Antibody Fv variants against a CBS domain protein from Pseudonocardiaceae

Target CBS domain protein: MSPTSTPSAAATTAVREVVDRNLATVEPDATLQDVAEELALDEIGVVVVQHGHEPIGLISERDLVTVLASGGDLETQATDLMTVDLVTAGEDTSVADVGRLMVDARVRHVLVRGPGERDDPDNGPVTGIVSMRDVVRFLLDDLG

Starting Fv: VH: EVTLKESGPALVKPTQTLTLTCTFSGFSASNSTGLLGWIRQPPGKALEWLANIVGKDFNIYNPSLKNRLTISKDTSKNQVVLTMTNMDPVDTATYYCARSNFGAFDVWGQGTMVTVSS VL: DIQMTQSPSSLSASVGDRVTITCLASEDIYNALAWYQQKPGKAPKLLIYAADNLESGVPSRFSGSGSGTDYTLTISSLQPEDFATYYCQQHKVPLWTFGGGTKVEIK

Predicted structure:
Amino acid sequence: MSPTSTPSAAATTAVREVVDRNLATVEPDATLQDVAEELALDEIGVVVVQHGHEPIGLISERDLVTVLASGGDLETQATDLMTVDLVTAGEDTSVADVGRLMVDARVRHVLVRGPGERDDPDNGPVTGIVSMRDVVRFLLDDLG
Amino acid sequence: EVTLKESGPALVKPTQTLTLTCTFSGFSASNSTGLLGWIRQPPGKALEWLANIVGKDFNIYNPSLKNRLTISKDTSKNQVVLTMTNMDPVDTATYYCARSNFGAFDVWGQGTMVTVSS
Amino acid sequence: DIQMTQSPSSLSASVGDRVTITCLASEDIYNALAWYQQKPGKAPKLLIYAADNLESGVPSRFSGSGSGTDYTLTISSLQPEDFATYYCQQHKVPLWTFGGGTKVEIK
Repeated sequence: MSPTSTPSAAATTAVREVVDRNLATVEPDATLQDVAEELALDEIGVVVVQHGHEPIGLISERDLVTVLASGGDLETQATDLMTVDLVTAGEDTSVADVGRLMVDARVRHVLVRGPGERDDPDNGPVTGIVSMRDVVRFLLDDLG
Repeated sequence: EVTLKESGPALVKPTQTLTLTCTFSGFSASNSTGLLGWIRQPPGKALEWLANIVGKDFNIYNPSLKNRLTISKDTSKNQVVLTMTNMDPVDTATYYCARSNFGAFDVWGQGTMVTVSS
Repeated sequence: DIQMTQSPSSLSASVGDRVTITCLASEDIYNALAWYQQKPGKAPKLLIYAADNLESGVPSRFSGSGSGTDYTLTISSLQPEDFATYYCQQHKVPLWTFGGGTKVEIK
């Protein structure tokens, strides 16, 4: 039969195995200064903007640099800086599918959600974040 | 297949409140679902973004119109509702419901023309 | 907020012509630039997003290019159905803003 019948480790490994559980977060009314302070402490270079337990945006170090280069006010709110339309995946999503999602959506970060409630199954809490670097590292290790 | 359809009055008097409803279908709860919003276009003029649903309880608005706009989502009716207070003849425009996907609007309703006149 | 300046505001062209339309952002938008086509009485139609990604179903004669603040829409060989108004839009950050439009007319 087909010589390609054995799936890769990326196709069979759930993203929970590579996720970073340490989220840097801010509230929507956080200032540019608050965001910068969180980014200075954050090893993954992004901050999640949350309203309650719901992620509504992301702010990267690059976003901060862009605002500062444009003469931005330190009192600028997170909601004026953030990228909306976040990409999320469930913890059981394969590493390969998360990587495909990043390529197709042209994002470098995917938020990972735990299980949601019965009447809102896709609204589970964000439990971590995975970067394209994490996916690439996994793929390189899998190649041996 | 995602579809969007606007409904509301074609004629509104100055100072009245406009309420527009967008009925949506085919919208799935996927890994990336897109966000519903409103854009308007005065006759012969450029497009102007008004508001978007961002989360369950969070919305964003054009700052120049923020005091006049409210957007809400009624999931039981598959509707997004825009309310705009204190209408003026300069607000005469075609109003579109649209889906944003990473800020680009990939699905649009047909639009509804709203004329503000005495 | 990010201002989008589109040029020209109108142009006349013949079927088969190569048409270029430019869009300038007031600051770097990191390729988060969309192009729309709008025909009279119709809703806008997304052609291109992220500066150079063709939306599904859009003919290959449409292409986008640019980076930083300077972006271009090109129609390689204008067809009769391409006479329309074209808008650019930055989609990097909210307040999403549109260019003033370029009306492409029959010469």

The site centred on target residues Thr79 to Val87, including a loop bearing Val84 and Asp85. Nearby lay a patch around His51 and Ile56 and a charged surface formed by Arg62, Asp63, Arg106 and Arg108. Antibody residues carry H: (heavy) or L: (light), target residues have no prefix, and numbering is sequential along each chain. All structures and binding effects were predicted computationally, and none was measured. Each mutant was compared with the reference, the best design up to that point.

The first mutant combined H:p.Val54Tyr and H:p.Phe58Thr. Both original residues rested on Ile56, with H:Val54 also touching Val84 and H:Phe58 touching Pro28, His51 and Thr79. The pair was predicted to impair binding strongly. No reliable complex emerged, perhaps because of crowding by tyrosine or lost aromatic packing.

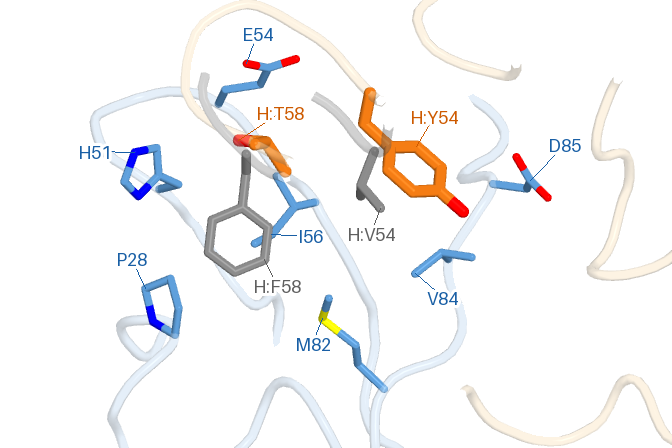
H:p.Val54Tyr and H:p.Phe58Thr overlaid on the reference pose near His51, Ile56 and Val84, with old side chains gray, new ones orange and target residues blue. These views use one predicted model apiece and draw its polar contacts as dashes; the description keeps to bonds found in a majority of the models.

H:p.Phe102Tyr and L:p.Tyr30Asp replaced a phenylalanine lying against Asp85, Val87 and Ala105 and a tyrosine contacting Arg62 and Thr66. This mutant was predicted to improve binding and became the reference. H:Tyr102 kept a backbone hydrogen bond to Asp85, H:Ser100 gained a hydrogen bond to that residue, and L:Asp30 formed salt bridges with Arg62 and Arg108. Charge complementarity was a plausible cause, although neither change was tested alone.

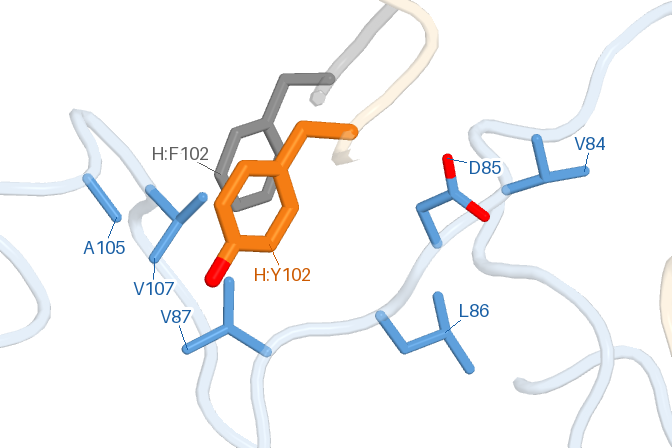
H:p.Phe102Tyr beside Asp85, Val87 and Ala105.

H:p.Leu35Arg and L:p.Val93Leu altered residues touching Asp85 and Leu81, respectively. Together they were predicted to impair binding. L:Leu93 still met Leu81, but H:Arg35 found no stable target partner, suggesting that a positive charge near Asp85 did not ensure a salt bridge.

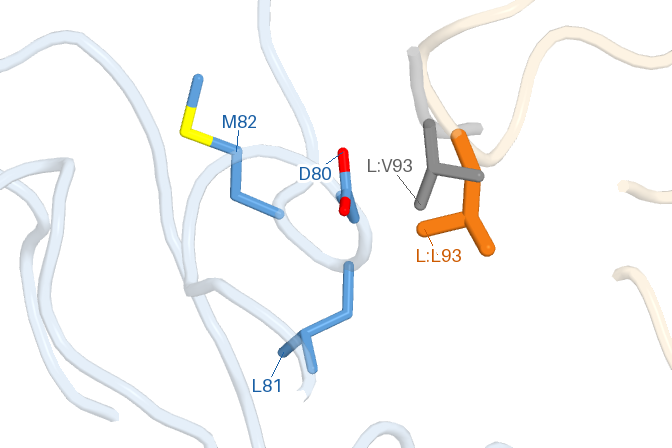
L:p.Val93Leu beside Asp80, Leu81 and Met82.

H:p.Gly55Pro was paired with L:p.Lys92Gln. The glycine had grazed Glu54, while the lysine made a salt bridge with Asp63 and a backbone hydrogen bond to Thr83. Predicted binding was severely impaired. The Fv could not be placed with confidence, and either the lost charge or proline's backbone restriction could have been responsible.

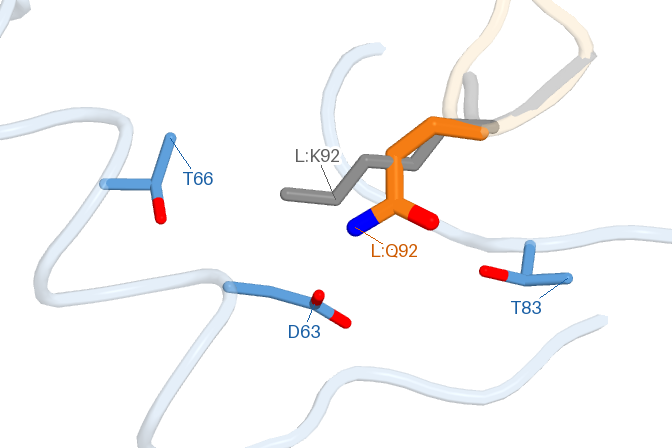
L:p.Lys92Gln overlaid on the reference pose near Asp63, Thr66 and Thr83.

H:p.Ser100Arg removed a serine hydrogen-bonded to Asp85. This single change was predicted to impair binding greatly and left no dependable complex. Although arginine can pair with aspartate, it was probably too long for this position.

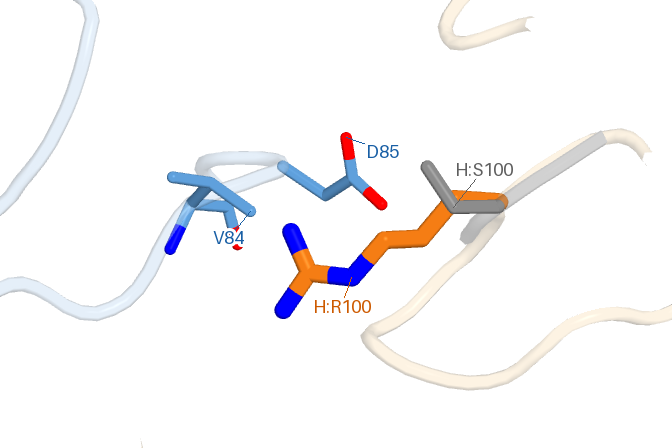
H:p.Ser100Arg overlaid on the reference pose near Val84 and Asp85.

H:p.Asp57Ile and L:p.Asp52Tyr replaced two aspartates, the first brushing His51 and Glu54 and the second forming a salt bridge with Arg106. A large impairment of binding was predicted. The bound arrangement was uncertain, but losing the charge opposite Arg106 may have contributed.

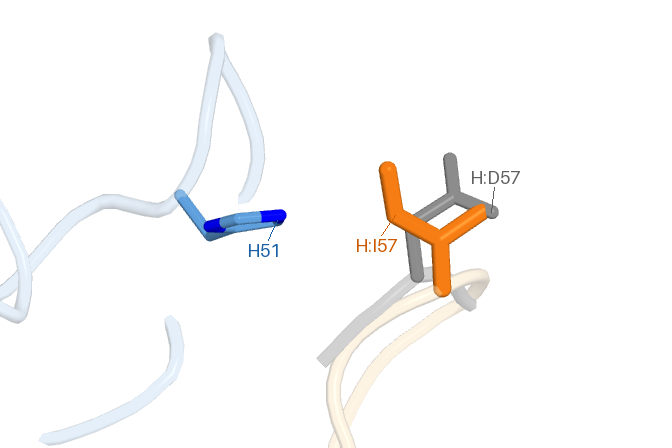
H:p.Asp57Ile beside His51.

H:p.Ser30Arg, at a residue marginally contacting Asp120 and Asn123, was combined with H:p.Ser100Arg, at the serine bonded to Asp85. The mutant was predicted to impair binding strongly and gave no credible complex. Because H:p.Ser100Arg had done this alone, the effect of H:Arg30 remained unknown.

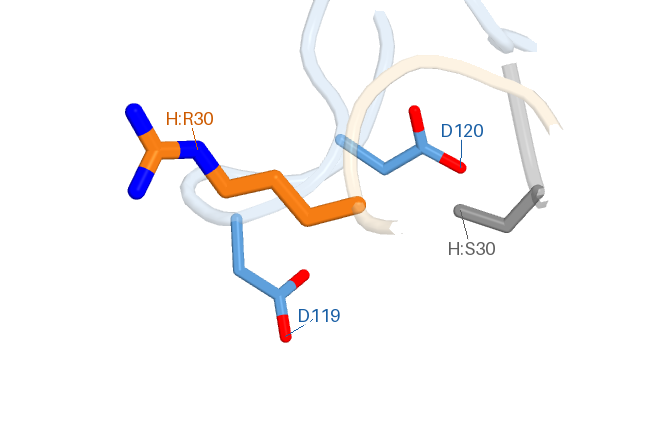
H:p.Ser30Arg overlaid on the reference pose near Asp119 and Asp120.

L:p.Pro94Ser changed a CDR-L3 proline that only skimmed Thr79, Asp80, Met82 and Val84. It was predicted to improve binding greatly, and this mutant became the reference. L:Ser94 hydrogen-bonded to the Thr79 backbone, made a backbone-to-backbone bond with Met82, and packed against Met82 and Val84. Elsewhere, H:Tyr102 reached Leu101. Serine probably helped by supplying a hydroxyl and a backbone NH, both of which proline lacks.

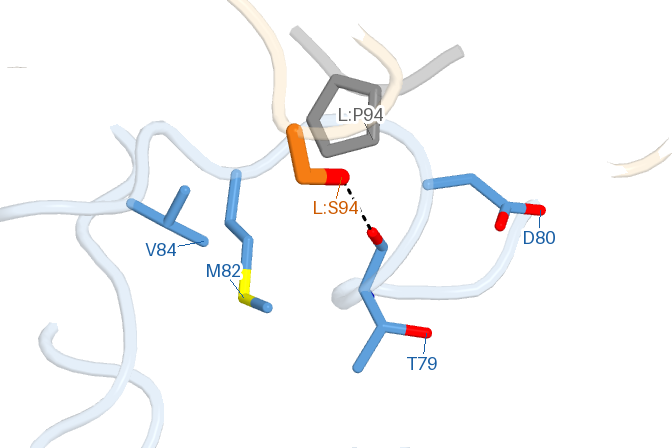
L:p.Pro94Ser beside Thr79, Met82 and Val84.

L:p.Asp30Gly and L:p.Ser94Thr altered the aspartate paired with Arg62 and Arg108 and the serine bonded to Thr79 and Met82. These changes were predicted to impair binding sharply. L:Thr94 preserved both hydrogen bonds and added one to the Asp80 backbone, whereas L:Gly30 made no lasting contact. The lost salt bridges were therefore the likelier cause, though threonine could have contributed.

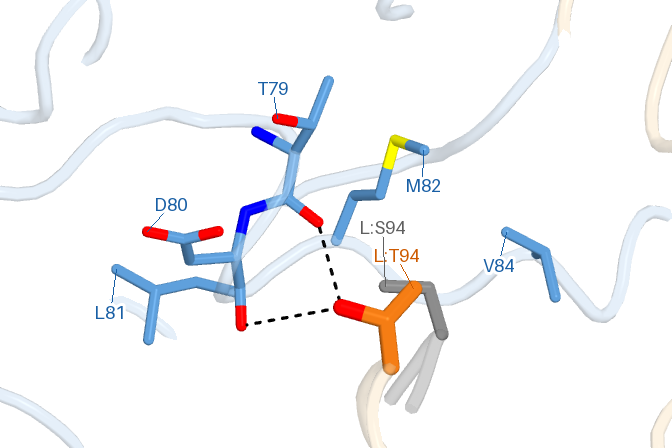
L:p.Ser94Thr beside Thr79, Asp80 and Met82.

H:p.Asn101Lys and L:p.His91Ser replaced an asparagine with a backbone hydrogen bond to Asp85 and a histidine lightly touching Thr83. The combination was predicted to improve binding, and both changes entered the reference. H:Lys101 and L:Ser91 only grazed Asp85 and Thr83, respectively, while H:Asp57 gained a hydrogen bond to His51. These contacts did not clearly explain the gain.

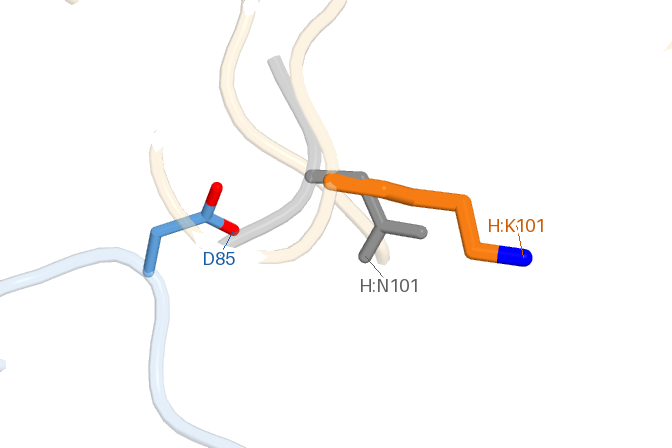
H:p.Asn101Lys beside Asp85.

L:p.Lys92Ser changed only the lysine that engaged Asp63 and Thr83. Binding was predicted to be severely impaired, and no trustworthy complex resulted. Serine, like glutamine earlier, lacked a positive charge, which pointed to a need for the Asp63 salt bridge.

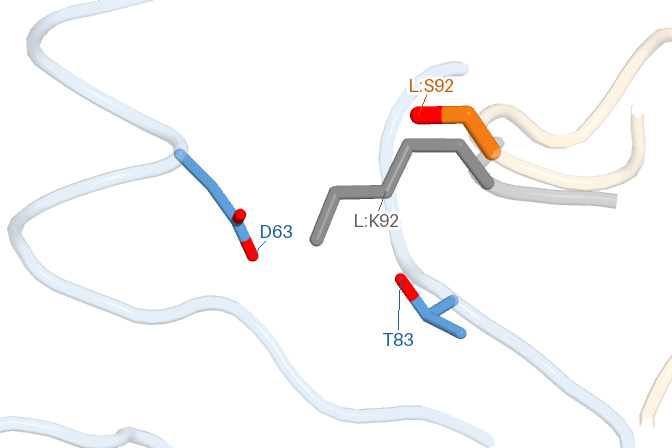
L:p.Lys92Ser overlaid on the reference pose near Asp63 and Thr83.

H:p.Asn31Asp and H:p.Gly103Phe altered an asparagine resting on Asn123 and a glycine whose backbone bonded to Asp85. The pair was predicted to impair binding. H:Asp31 scarcely reached Asp120. H:Phe103 kept the bond and packed against Thr83, Asp85, Val87 and Val107, but light-chain packing on Asp104 and Ala105 disappeared. The ring may have displaced neighbouring parts of the interface.

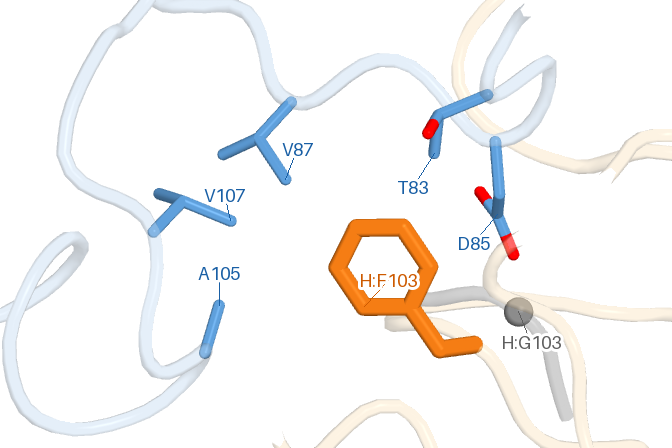
H:p.Gly103Phe among Thr83, Asp85, Val87 and Val107.

L:p.Asp30Glu and L:p.Lys92Arg lengthened the salt-bridge partners of Arg108 and Asp63 while conserving their charges. They were predicted to impair binding. Both bridges persisted and L:Glu30 added one with Arg62, but it also approached Asp63. Repulsion there, or a poorer fit of the longer side chains, may have outweighed the added bridge.

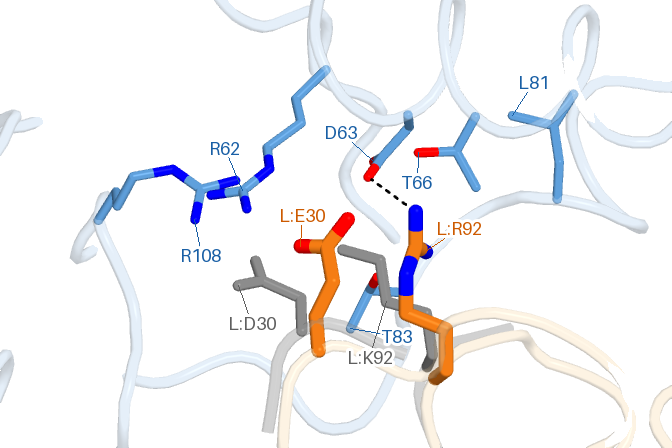
L:p.Asp30Glu and L:p.Lys92Arg beside Arg62, Asp63, Thr83 and Arg108.

H:p.Gly103Tyr was tested alone at the glycine bonded to Asp85. Predicted binding was impaired. The tyrosine retained that bond and lay against Thr83, Val84, Asp85, Val87 and Val107, yet H:Tyr102 lost Val87 and light-chain packing on Asp104 and Ala105 again vanished. As with phenylalanine, bulk here appeared to gain contacts at its neighbours' expense.

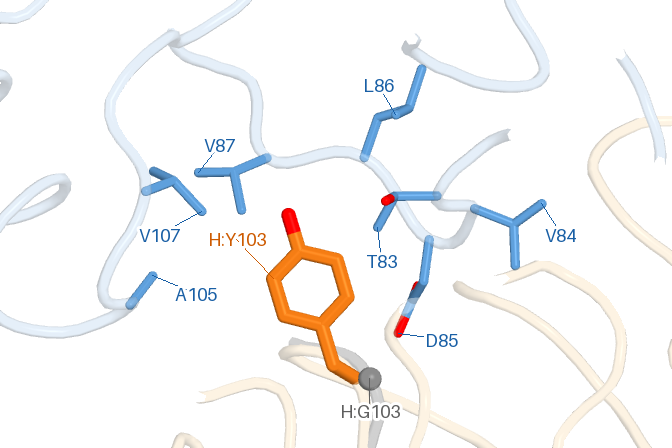
H:p.Gly103Tyr among Thr83, Asp85, Val87 and Val107.

H:p.Ser32Arg and L:p.Ser94Trp replaced two hydrogen-bonding serines, the first engaging Arg113 and the second Thr79 and Met82. This mutant was predicted to impair binding strongly. H:Arg32 lost the Arg113 bond and merely brushed Asn123, while L:Trp94 kept both backbone partners and packed against Thr79, Asp80 and Val84. Positive charge near Arg113 and the bulk of tryptophan were both possible causes.

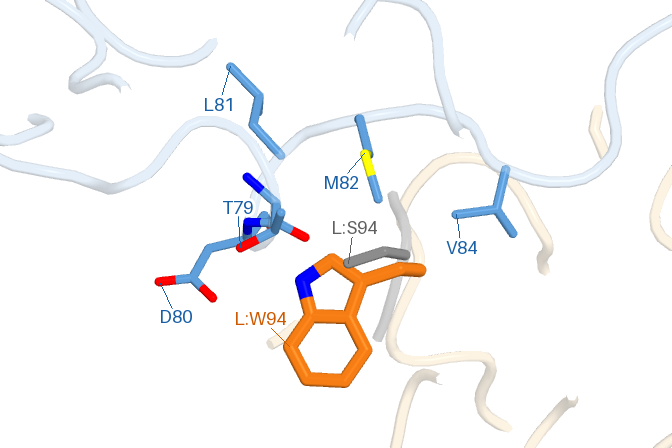
L:p.Ser94Trp beside Thr79, Asp80, Met82 and Val84.

H:p.Leu35Phe, at a leucine contacting Val84 and Asp85, was combined with L:p.Ser94Thr, at the serine bonded to Thr79 and Met82. The changes were predicted to impair binding. H:Phe35 touched only Asp85, and L:Thr94 kept the Thr79 bond but lost the backbone bond with Met82. Either larger side chain may have disturbed the fit against this loop.

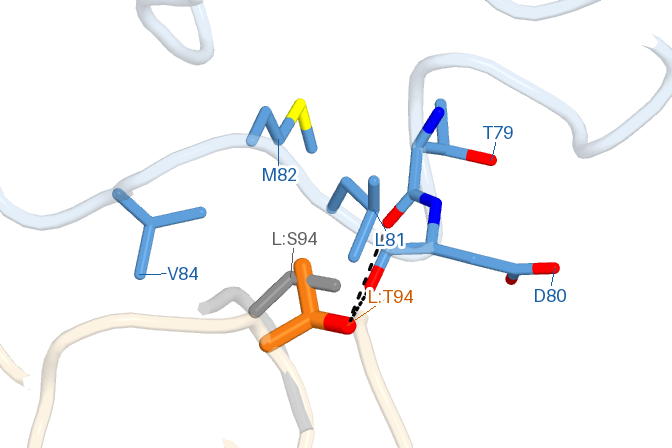
L:p.Ser94Thr beside Thr79, Met82 and Val84.

The best design overall carried H:p.Asn101Lys, H:p.Phe102Tyr, L:p.Tyr30Asp, L:p.His91Ser and L:p.Pro94Ser. It was predicted to bind far better than the starting Fv, and its interface was modelled with confidence.

Final Fv: VH: EVTLKESGPALVKPTQTLTLTCTFSGFSASNSTGLLGWIRQPPGKALEWLANIVGKDFNIYNPSLKNRLTISKDTSKNQVVLTMTNMDPVDTATYYCARSKYGAFDVWGQGTMVTVSS VL: DIQMTQSPSSLSASVGDRVTITCLASEDIDNALAWYQQKPGKAPKLLIYAADNLESGVPSRFSGSGSGTDYTLTISSLQPEDFATYYCQQSKVSLWTFGGGTKVEIK

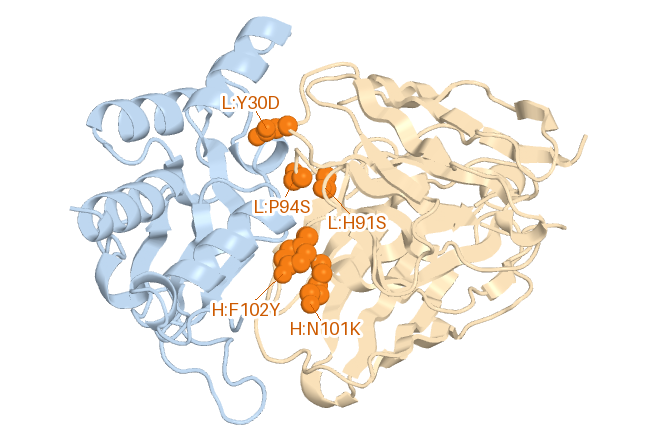
The whole final complex, with the target pale blue, the Fv pale orange and side chains differing from the start as orange spheres.

Overall, the predictions favored small residues that hydrogen-bonded to the Thr79 to Asp85 segment: L:Ser94 against the target backbone, and H:Ser100 and H:Gly103 at Asp85. They also favored matched charges, with aspartates at L:30 and L:52 facing Arg108 and Arg106, and lysine at L:92 facing Asp63. Nonpolar or aromatic side chains supplied the packing, with H:Val54 and H:Phe58 on Ile56, H:Leu35 and L:Trp96 on Val84, and H:Tyr102 on Val87, Leu101 and Ala105. The evidence was firmest at L:92, L:94, H:100 and H:103, where single changes were tested. There, the predictions favored avoiding an uncharged residue at L:92, proline at L:94, arginine at H:100 and aromatic rings at H:103, even though those rings added contacts.